Nanobody mutations at a surface site on pimeloyl-ACP methyl ester carboxylesterase

The site on this pimeloyl-ACP methyl ester carboxylesterase poses a mixed chemical problem: nonpolar side chains lie among helical arginines and loop aspartates. A nanobody must cover the nonpolar surface without burying charges that lack a partner. All structures here, and the effect of every mutation, are computed rather than measured.

Target: MSSGHSVDVDGVRIAYDDRIPEGESAIESPPIVLVHGFASSRTNNWLDSGWYETLLEADRRVIALDCRGHGESGTPHDPAAYETDTMAKDVVALLDHLEIETADLLGYSMGGRLSLELLHTYPDRFNAGVLAGIGSATLSASDIGDAIADGLTADDPSNISNPVGRRFRTFAETTDNDLDALAACARARTPPADWEQVGEIDQPVAVVAGEDDDLVGDPEELADGFPNAEAVVVPGADHLTTVPDDRFSEGVVDFLEREGL

Starting nanobody: QVQLQESGGGLVQAGGSLRLSCAASGRTSSAFEMGWFRQAPGTEREFVAAIDLRLGVRYYADSVKGRFTISIDKAKNTVYLQMNSLKPEDTAVYYCAAFELTSNGKLKDYWGQGTQVTVSS

In silico complex, binder last:
Amino acid sequence: MSSGHSVDVDGVRIAYDDRIPEGESAIESPPIVLVHGFASSRTNNWLDSGWYETLLEADRRVIALDCRGHGESGTPHDPAAYETDTMAKDVVALLDHLEIETADLLGYSMGGRLSLELLHTYPDRFNAGVLAGIGSATLSASDIGDAIADGLTADDPSNISNPVGRRFRTFAETTDNDLDALAACARARTPPADWEQVGEIDQPVAVVAGEDDDLVGDPEELADGFPNAEAVVVPGADHLTTVPDDRFSEGVVDFLEREGL
Amino acid sequence: QVQLQESGGGLVQAGGSLRLSCAASGRTSSAFEMGWFRQAPGTEREFVAAIDLRLGVRYYADSVKGRFTISIDKAKNTVYLQMNSLKPEDTAVYYCAAFELTSNGKLKDYWGQGTQVTVSS
């Protein structure tokens, strides 16, 4: 049973959904591209949490991809396949395939970092961005990638010696992904963003994070580095519970409406 | 700072049971995992059991699977280790640990003082 749409990007299949609001009226707002977090998928991050319905009811065409290594997309096991610019290029290749000149971005966690990269590297393709599940931590090099990958490839979870590896293995087992592909993704060393990169992004930005999200650092500090940004903190939410929180989805819709999109 | 205090250790005959408690105080909302480790004289500290505080998944070392159970009472900020069918080789000092990530993604750990468990043959 085929699951739907895909595009080939340099030999890697990129699966996606393309949902158009009901009705015959012309859609005036640009499409919105949804980029999910590590070890998730378009289904786990967006569809199952009600995001498609919310955005379609706001009259937005929704484009949601499975990032390489995730969901129904191709699963290379070489860390070199997961460099930040390679993963960002998948999103632009998808827009080219769909003949979309410009879109808005909503990215969560890993997808938030990729969306920052997209806004910077392809400024003429993206009108505005919501960078969620990230904050000031994205400005520092992370050293937990090998611990995550070791946890994902362990034969027996009781043999995972690093608690970070146990944490990410626990989450990955709640989603239906290729653990070896996820491990390759985790071993790829995503360079930190820097203040120069952030300061060069002129599009409107919202930086969103849960108050209790221990992975992000300070979303206000990150937002302050952009020429045109605001921060939104979701009270009481953590890295996982922010995604389905109505204050996140309502805040995104409000932000996009205020920016004339 | 997280502070951990273990209790419930003692002397027990082989085949018996003990229940260890670990009361956590201070800034506990930032930990993502709590667990138990043990160390017998002349050995390295070894993993026993852990519980993920966000999803509730439990992990056990092979040597204790089916005999030990970890649980948490979130209202009391207390983690328990129920130890059944105890064997002389379970004799050790048992330590409670908590783990968090700093804002820069570094692992930070906290340890209790330990509680002695002695299993006589």

Numbering is sequential along each chain. Each mutant is made from, and compared with, the best design so far, called the incumbent.

Mutant 1. The nanobody mutations are glutamate 33 to tryptophan in CDR1, with arginine 54 to lysine and leucine 55 to serine in CDR2. Glu33 packs against target Pro163 and forms a salt bridge with Arg166, Arg54 pairs with target Asp238, and Leu55 grazes target Thr170. Computed binding goes down sharply. No reliable pose emerges; losing the charge partner of Arg166 is one possible cause.

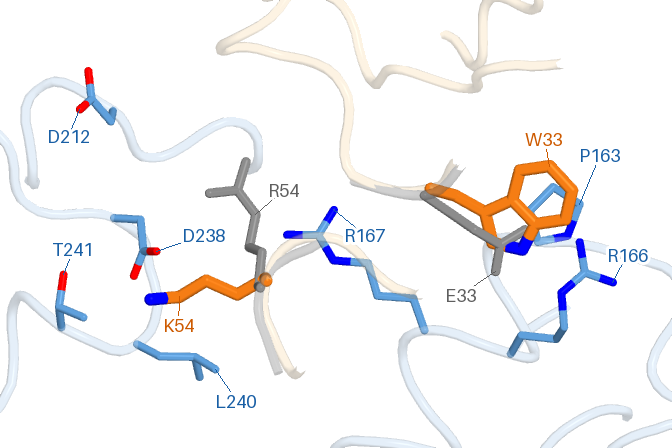
Arginine 54 to lysine and glutamate 33 to tryptophan, laid onto the starting pose near target Pro163, Arg166 and Asp238, with old side chains gray, new ones orange and target residues blue. In every panel, a dashed line is a polar contact in that particular model; some don't hold up in repeat predictions, and the text doesn't count them.

Mutant 2. Glutamate 33 to isoleucine is combined with leucine 101 to tyrosine and asparagine 104 to arginine in CDR3. Glu33 pairs with target Arg166, Leu101 skims target Val164, Arg167, Asp214 and Leu215, and Asn104 brushes Ser140 and Ala141. The predicted effect is strongly negative, and the nanobody's placement is uncertain. Both mutants so far remove Glu33, but neither isolates its role.

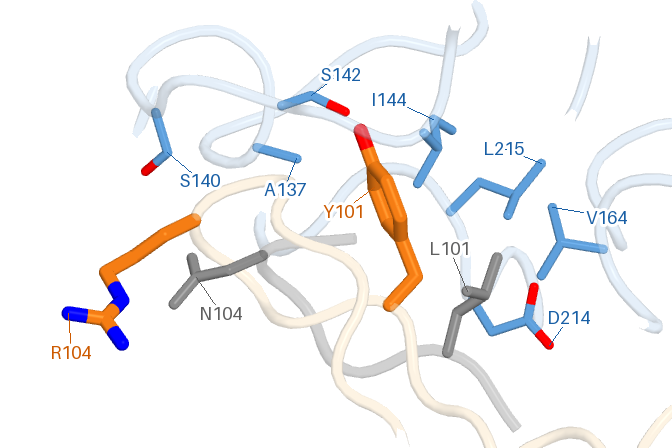
Leucine 101 to tyrosine and asparagine 104 to arginine, near target Ser140, Val164, Asp214 and Leu215.

Mutant 3. The mutations are phenylalanine 32 to tyrosine in CDR1, with alanine 50 to leucine and arginine 54 to threonine in CDR2. Phe32 rests on target Pro163, Val164 and Arg167, Ala50 just reaches Arg166, and Arg54 pairs with Asp238. The combination is computed to be highly unfavorable. Without a dependable pose, an ill-placed hydroxyl, crowding and a lost salt bridge all remain possible explanations.

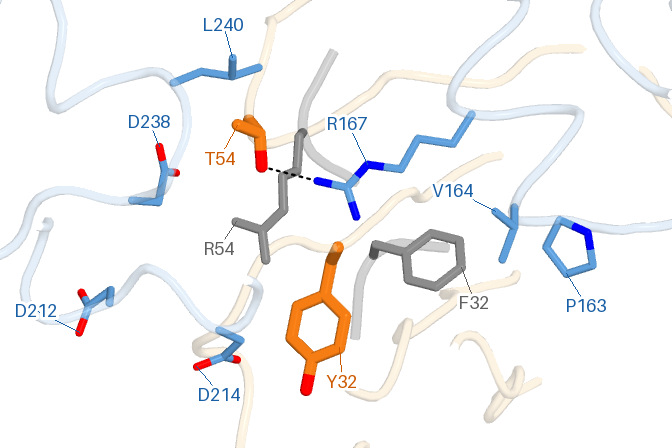
Phenylalanine 32 to tyrosine and arginine 54 to threonine, near target Pro163, Val164, Arg167 and Asp238.

Mutant 4. The sole mutation is phenylalanine 32 to glutamine, at the ring lying against target Pro163, Val164 and Arg167. Predicted affinity decreases greatly, and the complex has no well-defined arrangement. Here the loss belongs to one position. A flexible, polar amide is probably a poor substitute for a ring against these largely nonpolar surfaces.

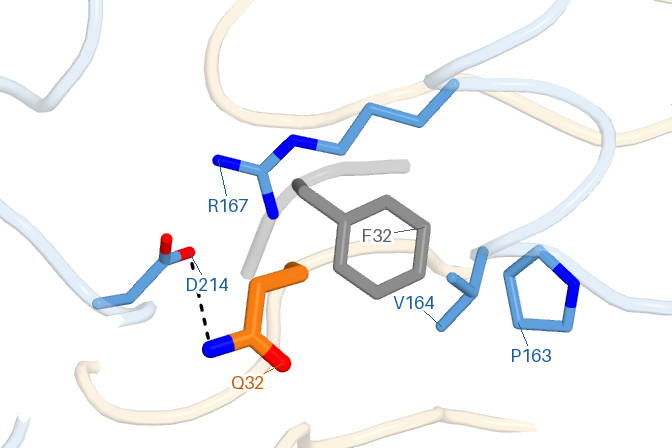
Phenylalanine 32 to glutamine, near target Pro163, Val164 and Arg167.

Mutant 5. Phenylalanine 32 to leucine accompanies leucine 55 to phenylalanine. Phe32 covers target Pro163, Val164 and Arg167, while Leu55 hardly meets Thr170. The pair is predicted to impair binding, and the starting design remains the incumbent. Leu32 retains Val164 and Arg167, adding a backbone hydrogen bond to the latter, but gives up Pro163. Phe55 lies against target Arg167, Thr170 and Leu240. Poorer coverage of the proline may outweigh these gains.

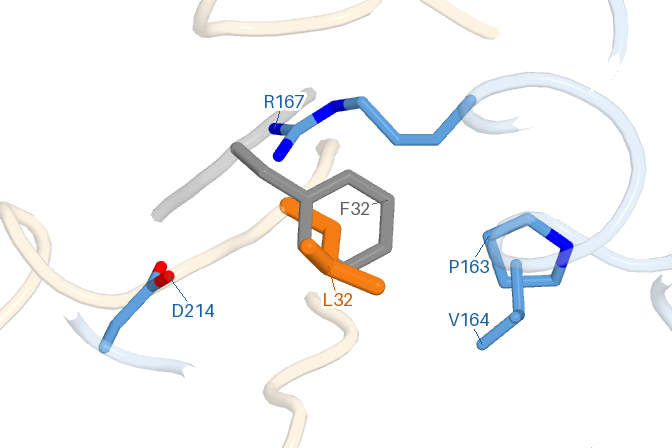
Phenylalanine 32 to leucine, near target Pro163, Val164 and Arg167.

Mutant 6. Leucine 55 to phenylalanine now comes with glycine 105 to tyrosine in CDR3. Leu55 lightly touches target Thr170, and Gly105 scarcely reaches Asp143 and Ile144. Computed binding goes up, and this mutant becomes the incumbent. Phe55 contacts target Thr170 and Thr174, while Tyr105 settles against Ile144, Phe168 and Leu215 and hydrogen-bonds to His239. Nanobody Ser103 also gains a backbone hydrogen bond with target Asp214. Filling a hydrophobic recess that glycine leaves empty plausibly helps, although either ring may contribute.

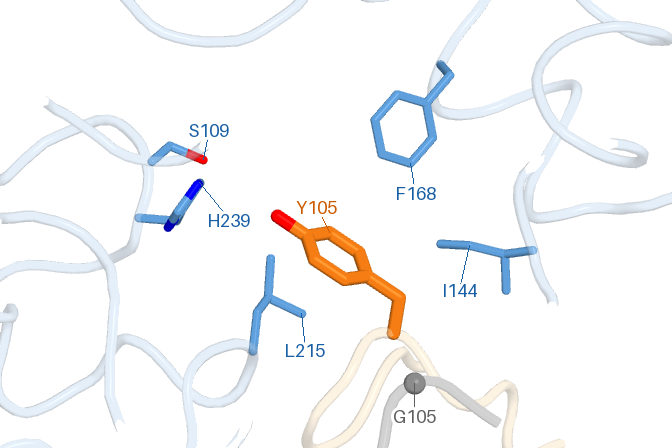
Glycine 105 to tyrosine, near target Ile144, Phe168, Leu215 and His239.

Mutant 7. The mutations are serine 103 to alanine and tyrosine 105 to phenylalanine. Ser103 bonds backbone to backbone with target Asp214, and Tyr105 contacts Ile144, Phe168, Leu215 and His239. Predicted affinity is essentially unchanged, so the incumbent stays. Ala103 preserves the backbone bond, and Phe105 keeps the nonpolar packing without the hydrogen bond to His239. Neither hydroxyl seems essential, though new contacts elsewhere could compensate.

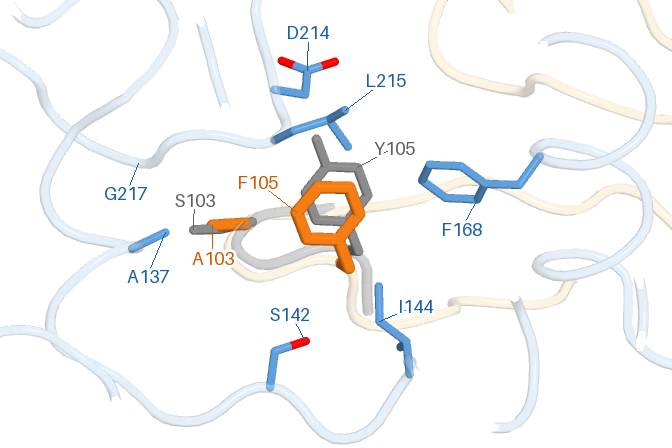
Tyrosine 105 to phenylalanine and serine 103 to alanine, near target Ile144, Phe168, Asp214 and Leu215.

Mutant 8. Phenylalanine 32 to methionine is paired with aspartate 52 to asparagine in CDR2. Phe32 now leans on target Pro163 and Arg167, and Asp52 grazes Thr170. The predicted effect is large and negative. Neither replacement holds a steady contact, and nanobody Tyr105 loses its bond to target His239. Removing the ring, or a negative charge able to pair with target Arg167, may loosen the wider interface.

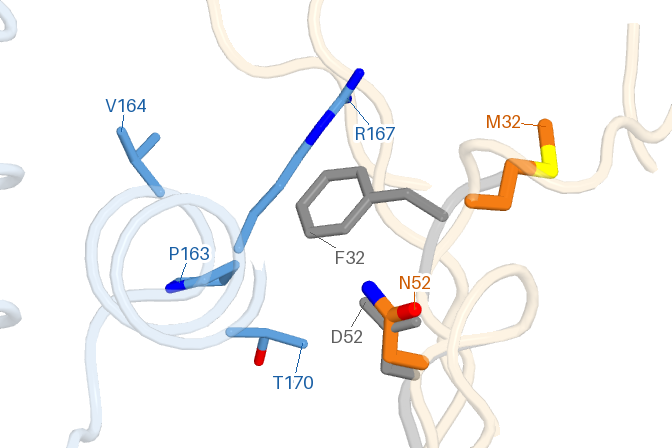
Phenylalanine 32 to methionine and aspartate 52 to asparagine, near target Pro163, Arg167 and Thr170.

Mutant 9. The mutations are alanine 31 to asparagine in CDR1, arginine 54 to leucine and leucine 101 to isoleucine. Ala31 has no consistent partner, and Leu101 contacts target Arg167 and Leu215. Arg54 pairs with target Asp238 and touches Leu240, but sits near the like-charged Arg167. The set is predicted to improve binding and is carried forward. Leu54 packs against Arg167 and Leu240, Ile101 adds Val164, and Asn31 makes only glancing contacts. Nanobody Asp52 gains a salt bridge to Arg167, while Phe32 largely withdraws. Relief of repulsion may contribute, but no mutation can be credited alone.

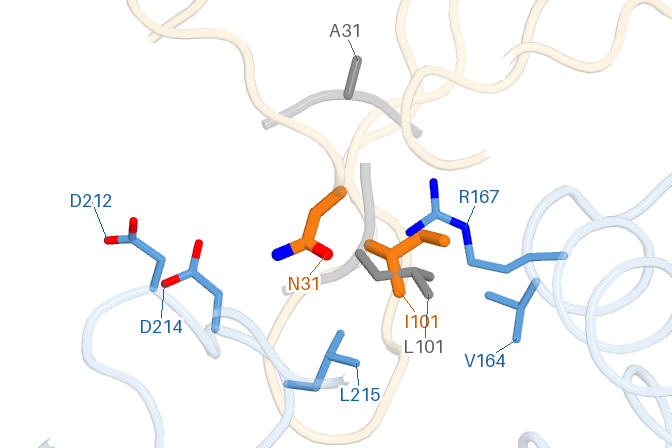
Leucine 101 to isoleucine and alanine 31 to asparagine, near target Val164, Arg167, Asp214 and Leu215.

Mutant 10. Asparagine 31 to aspartate joins serine 103 to alanine. Asn31 skirts target Arg167, Asp212, Asp214 and Leu215, and Ser103 has its backbone bond to Asp214. Predicted affinity decreases steeply. Yet Asp31 forms a salt bridge with Arg167, and Ala103 keeps the backbone bond. Since mutant 7 tolerates Ala103, suspicion falls on Asp31, whose charge may be repelled by the nearby target aspartates.

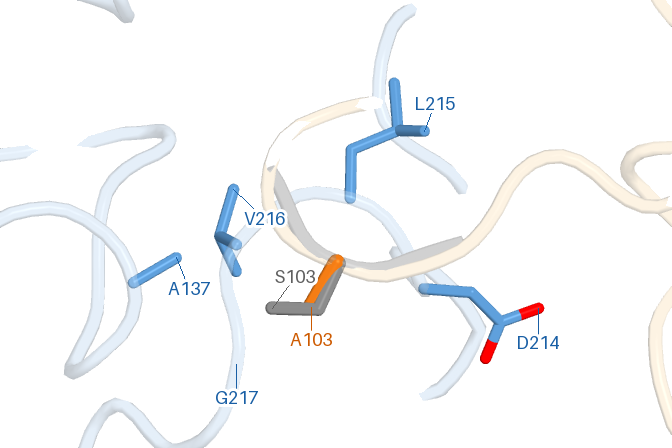
Serine 103 to alanine, near target Ala137, Asp214 and Leu215.

Mutant 11. The mutations are phenylalanine 32 to leucine, leucine 54 to glycine and threonine 102 to proline in CDR3. Phe32 here only brushes target Arg167, Leu54 covers Arg167 and Leu240, and Thr102 skims Asp214 and Leu215. The result is computed to be very unfavorable, with no trustworthy pose. Glycine removes a packing side chain and proline restricts the backbone, but their effects cannot be separated from that of Leu32.

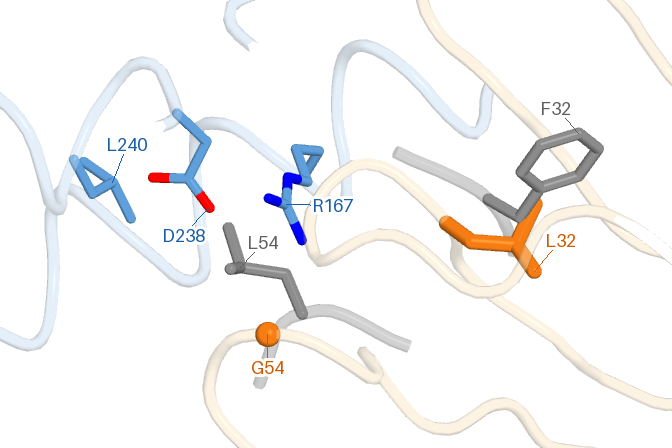
Leucine 54 to glycine and phenylalanine 32 to leucine, near target Arg167, Asp238 and Leu240.

Mutant 12. Isoleucine 101 to methionine alters a side chain touching target Val164, Arg167 and Leu215. The predicted effect is positive, giving a new incumbent. Met101 itself packs only against Val164, but nanobody Phe32 returns to target Pro163 and Val164 and makes a backbone hydrogen bond to Arg167. The unbranched methionine may leave room for that ring to seat, so the benefit could be indirect.

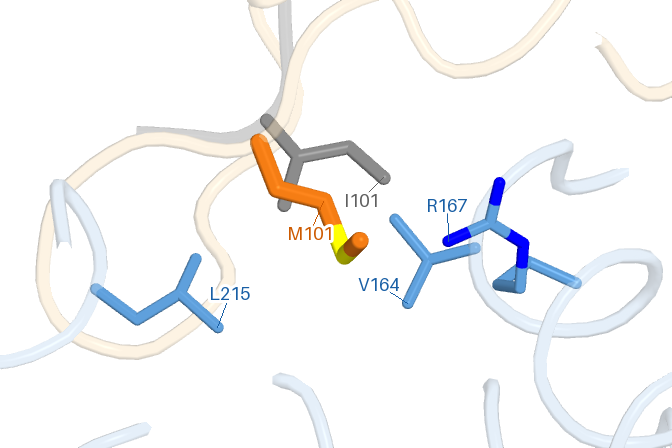
Isoleucine 101 to methionine, near target Val164, Arg167 and Leu215.

Mutant 13. Phenylalanine 99 to leucine changes a CDR3 residue resting on target Pro163. Computed binding goes down by a wide margin. Leu99 still touches the proline, but nanobody Val57, Tyr59 and Tyr60 lose contacts with target Thr170, Pro157 and Ser158, respectively. The ring may help set the angle at which the whole nanobody docks.

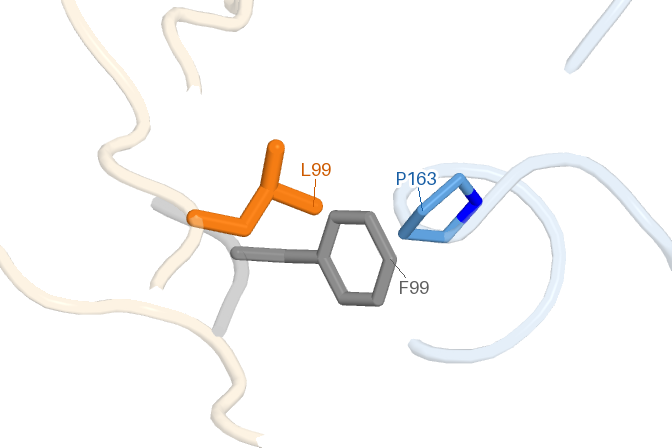
Phenylalanine 99 to leucine, beside target Pro163.

Mutant 14. The mutations are phenylalanine 32 to glutamate, threonine 102 to valine and tyrosine 105 to phenylalanine. Phe32 spans target Pro163, Val164 and Arg167, Thr102 grazes Asp214 and Leu215, and Tyr105 fills its recess and bonds to His239. Together they are predicted to impair binding severely. Glu32 scarcely meets Arg167, Val102 stays peripheral, and Phe105 keeps its packing but loses the hydrogen bond. Given mutants 4 and 7, losing Phe32 is the likeliest cause.

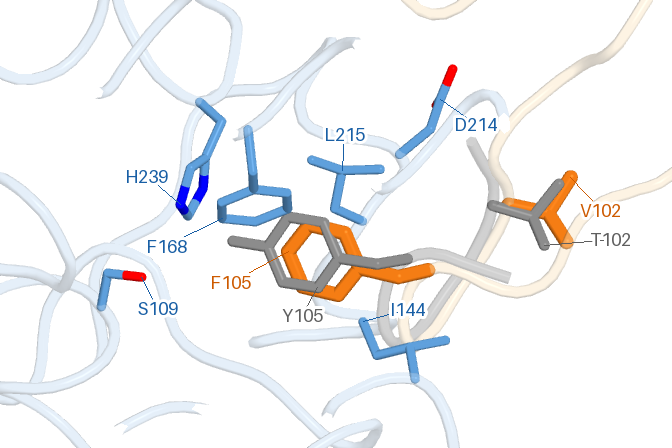
Tyrosine 105 to phenylalanine and threonine 102 to valine, near target Ile144, Phe168, Leu215 and His239.

Mutant 15. Phenylalanine 99 to arginine again replaces the ring on target Pro163. Predicted affinity decreases markedly. Arg99 reaches the proline but brings positive charge close to target Arg166, and nanobody Phe32, Tyr60 and Tyr105 each lose contacts. Repulsion probably adds to the cost, although the result with neutral leucine suggests that the ring's shape matters in itself.

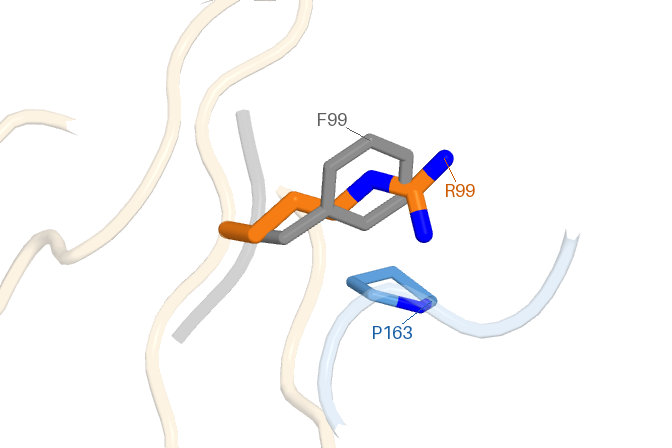
Phenylalanine 99 to arginine, beside target Pro163.

The best design overall is mutant 12, which differs from the start at Asn31, Leu54, Phe55, Met101 and Tyr105. Its computed binding is far stronger, and its interface is predicted with confidence.

Final nanobody: QVQLQESGGGLVQAGGSLRLSCAASGRTSSNFEMGWFRQAPGTEREFVAAIDLLFGVRYYADSVKGRFTISIDKAKNTVYLQMNSLKPEDTAVYYCAAFEMTSNYKLKDYWGQGTQVTVSS

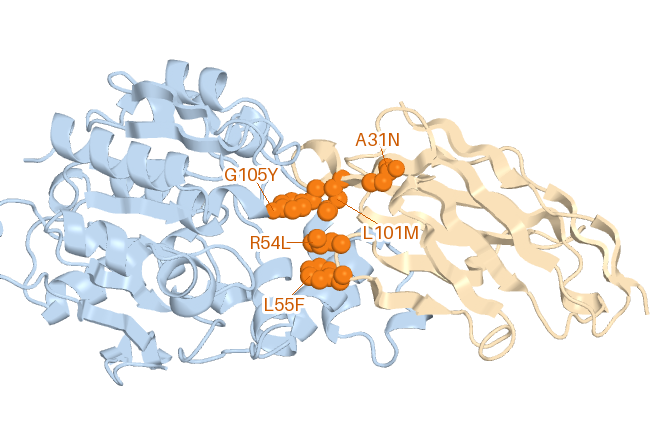
The final complex, with the target pale blue, the nanobody pale orange and side chains that differ from the start as orange spheres.

The predictions favor nonpolar coverage of target Pro163 and Val164, with phenylalanine at nanobody positions 32 and 99, supported by Leu107 and a flexible Met101. They also favor an aromatic ring at nanobody position 105 against target Ile144, Phe168 and Leu215, where the hydroxyl appears optional. In CDR2, the preferred design places Leu54 and Phe55 along target Arg167, with Phe55 extending to Thr170 and Phe171, although neither mutation is tested alone.

Polar contacts complete the modelled interface. Nanobody Glu33 and Asp52 pair with target Arg166 and Arg167, respectively, Tyr59 hydrogen-bonds to target Thr170, and the backbone at nanobody positions 103 and 104 bonds to target Asp214 and Leu215. The predictions argue against replacing Phe32 or Phe99, even with aliphatic residues. More tentatively, they disfavor positive charge beside the target's arginines and an acid at nanobody position 31, where a new salt bridge comes at the price of proximity to target Asp212 and Asp214.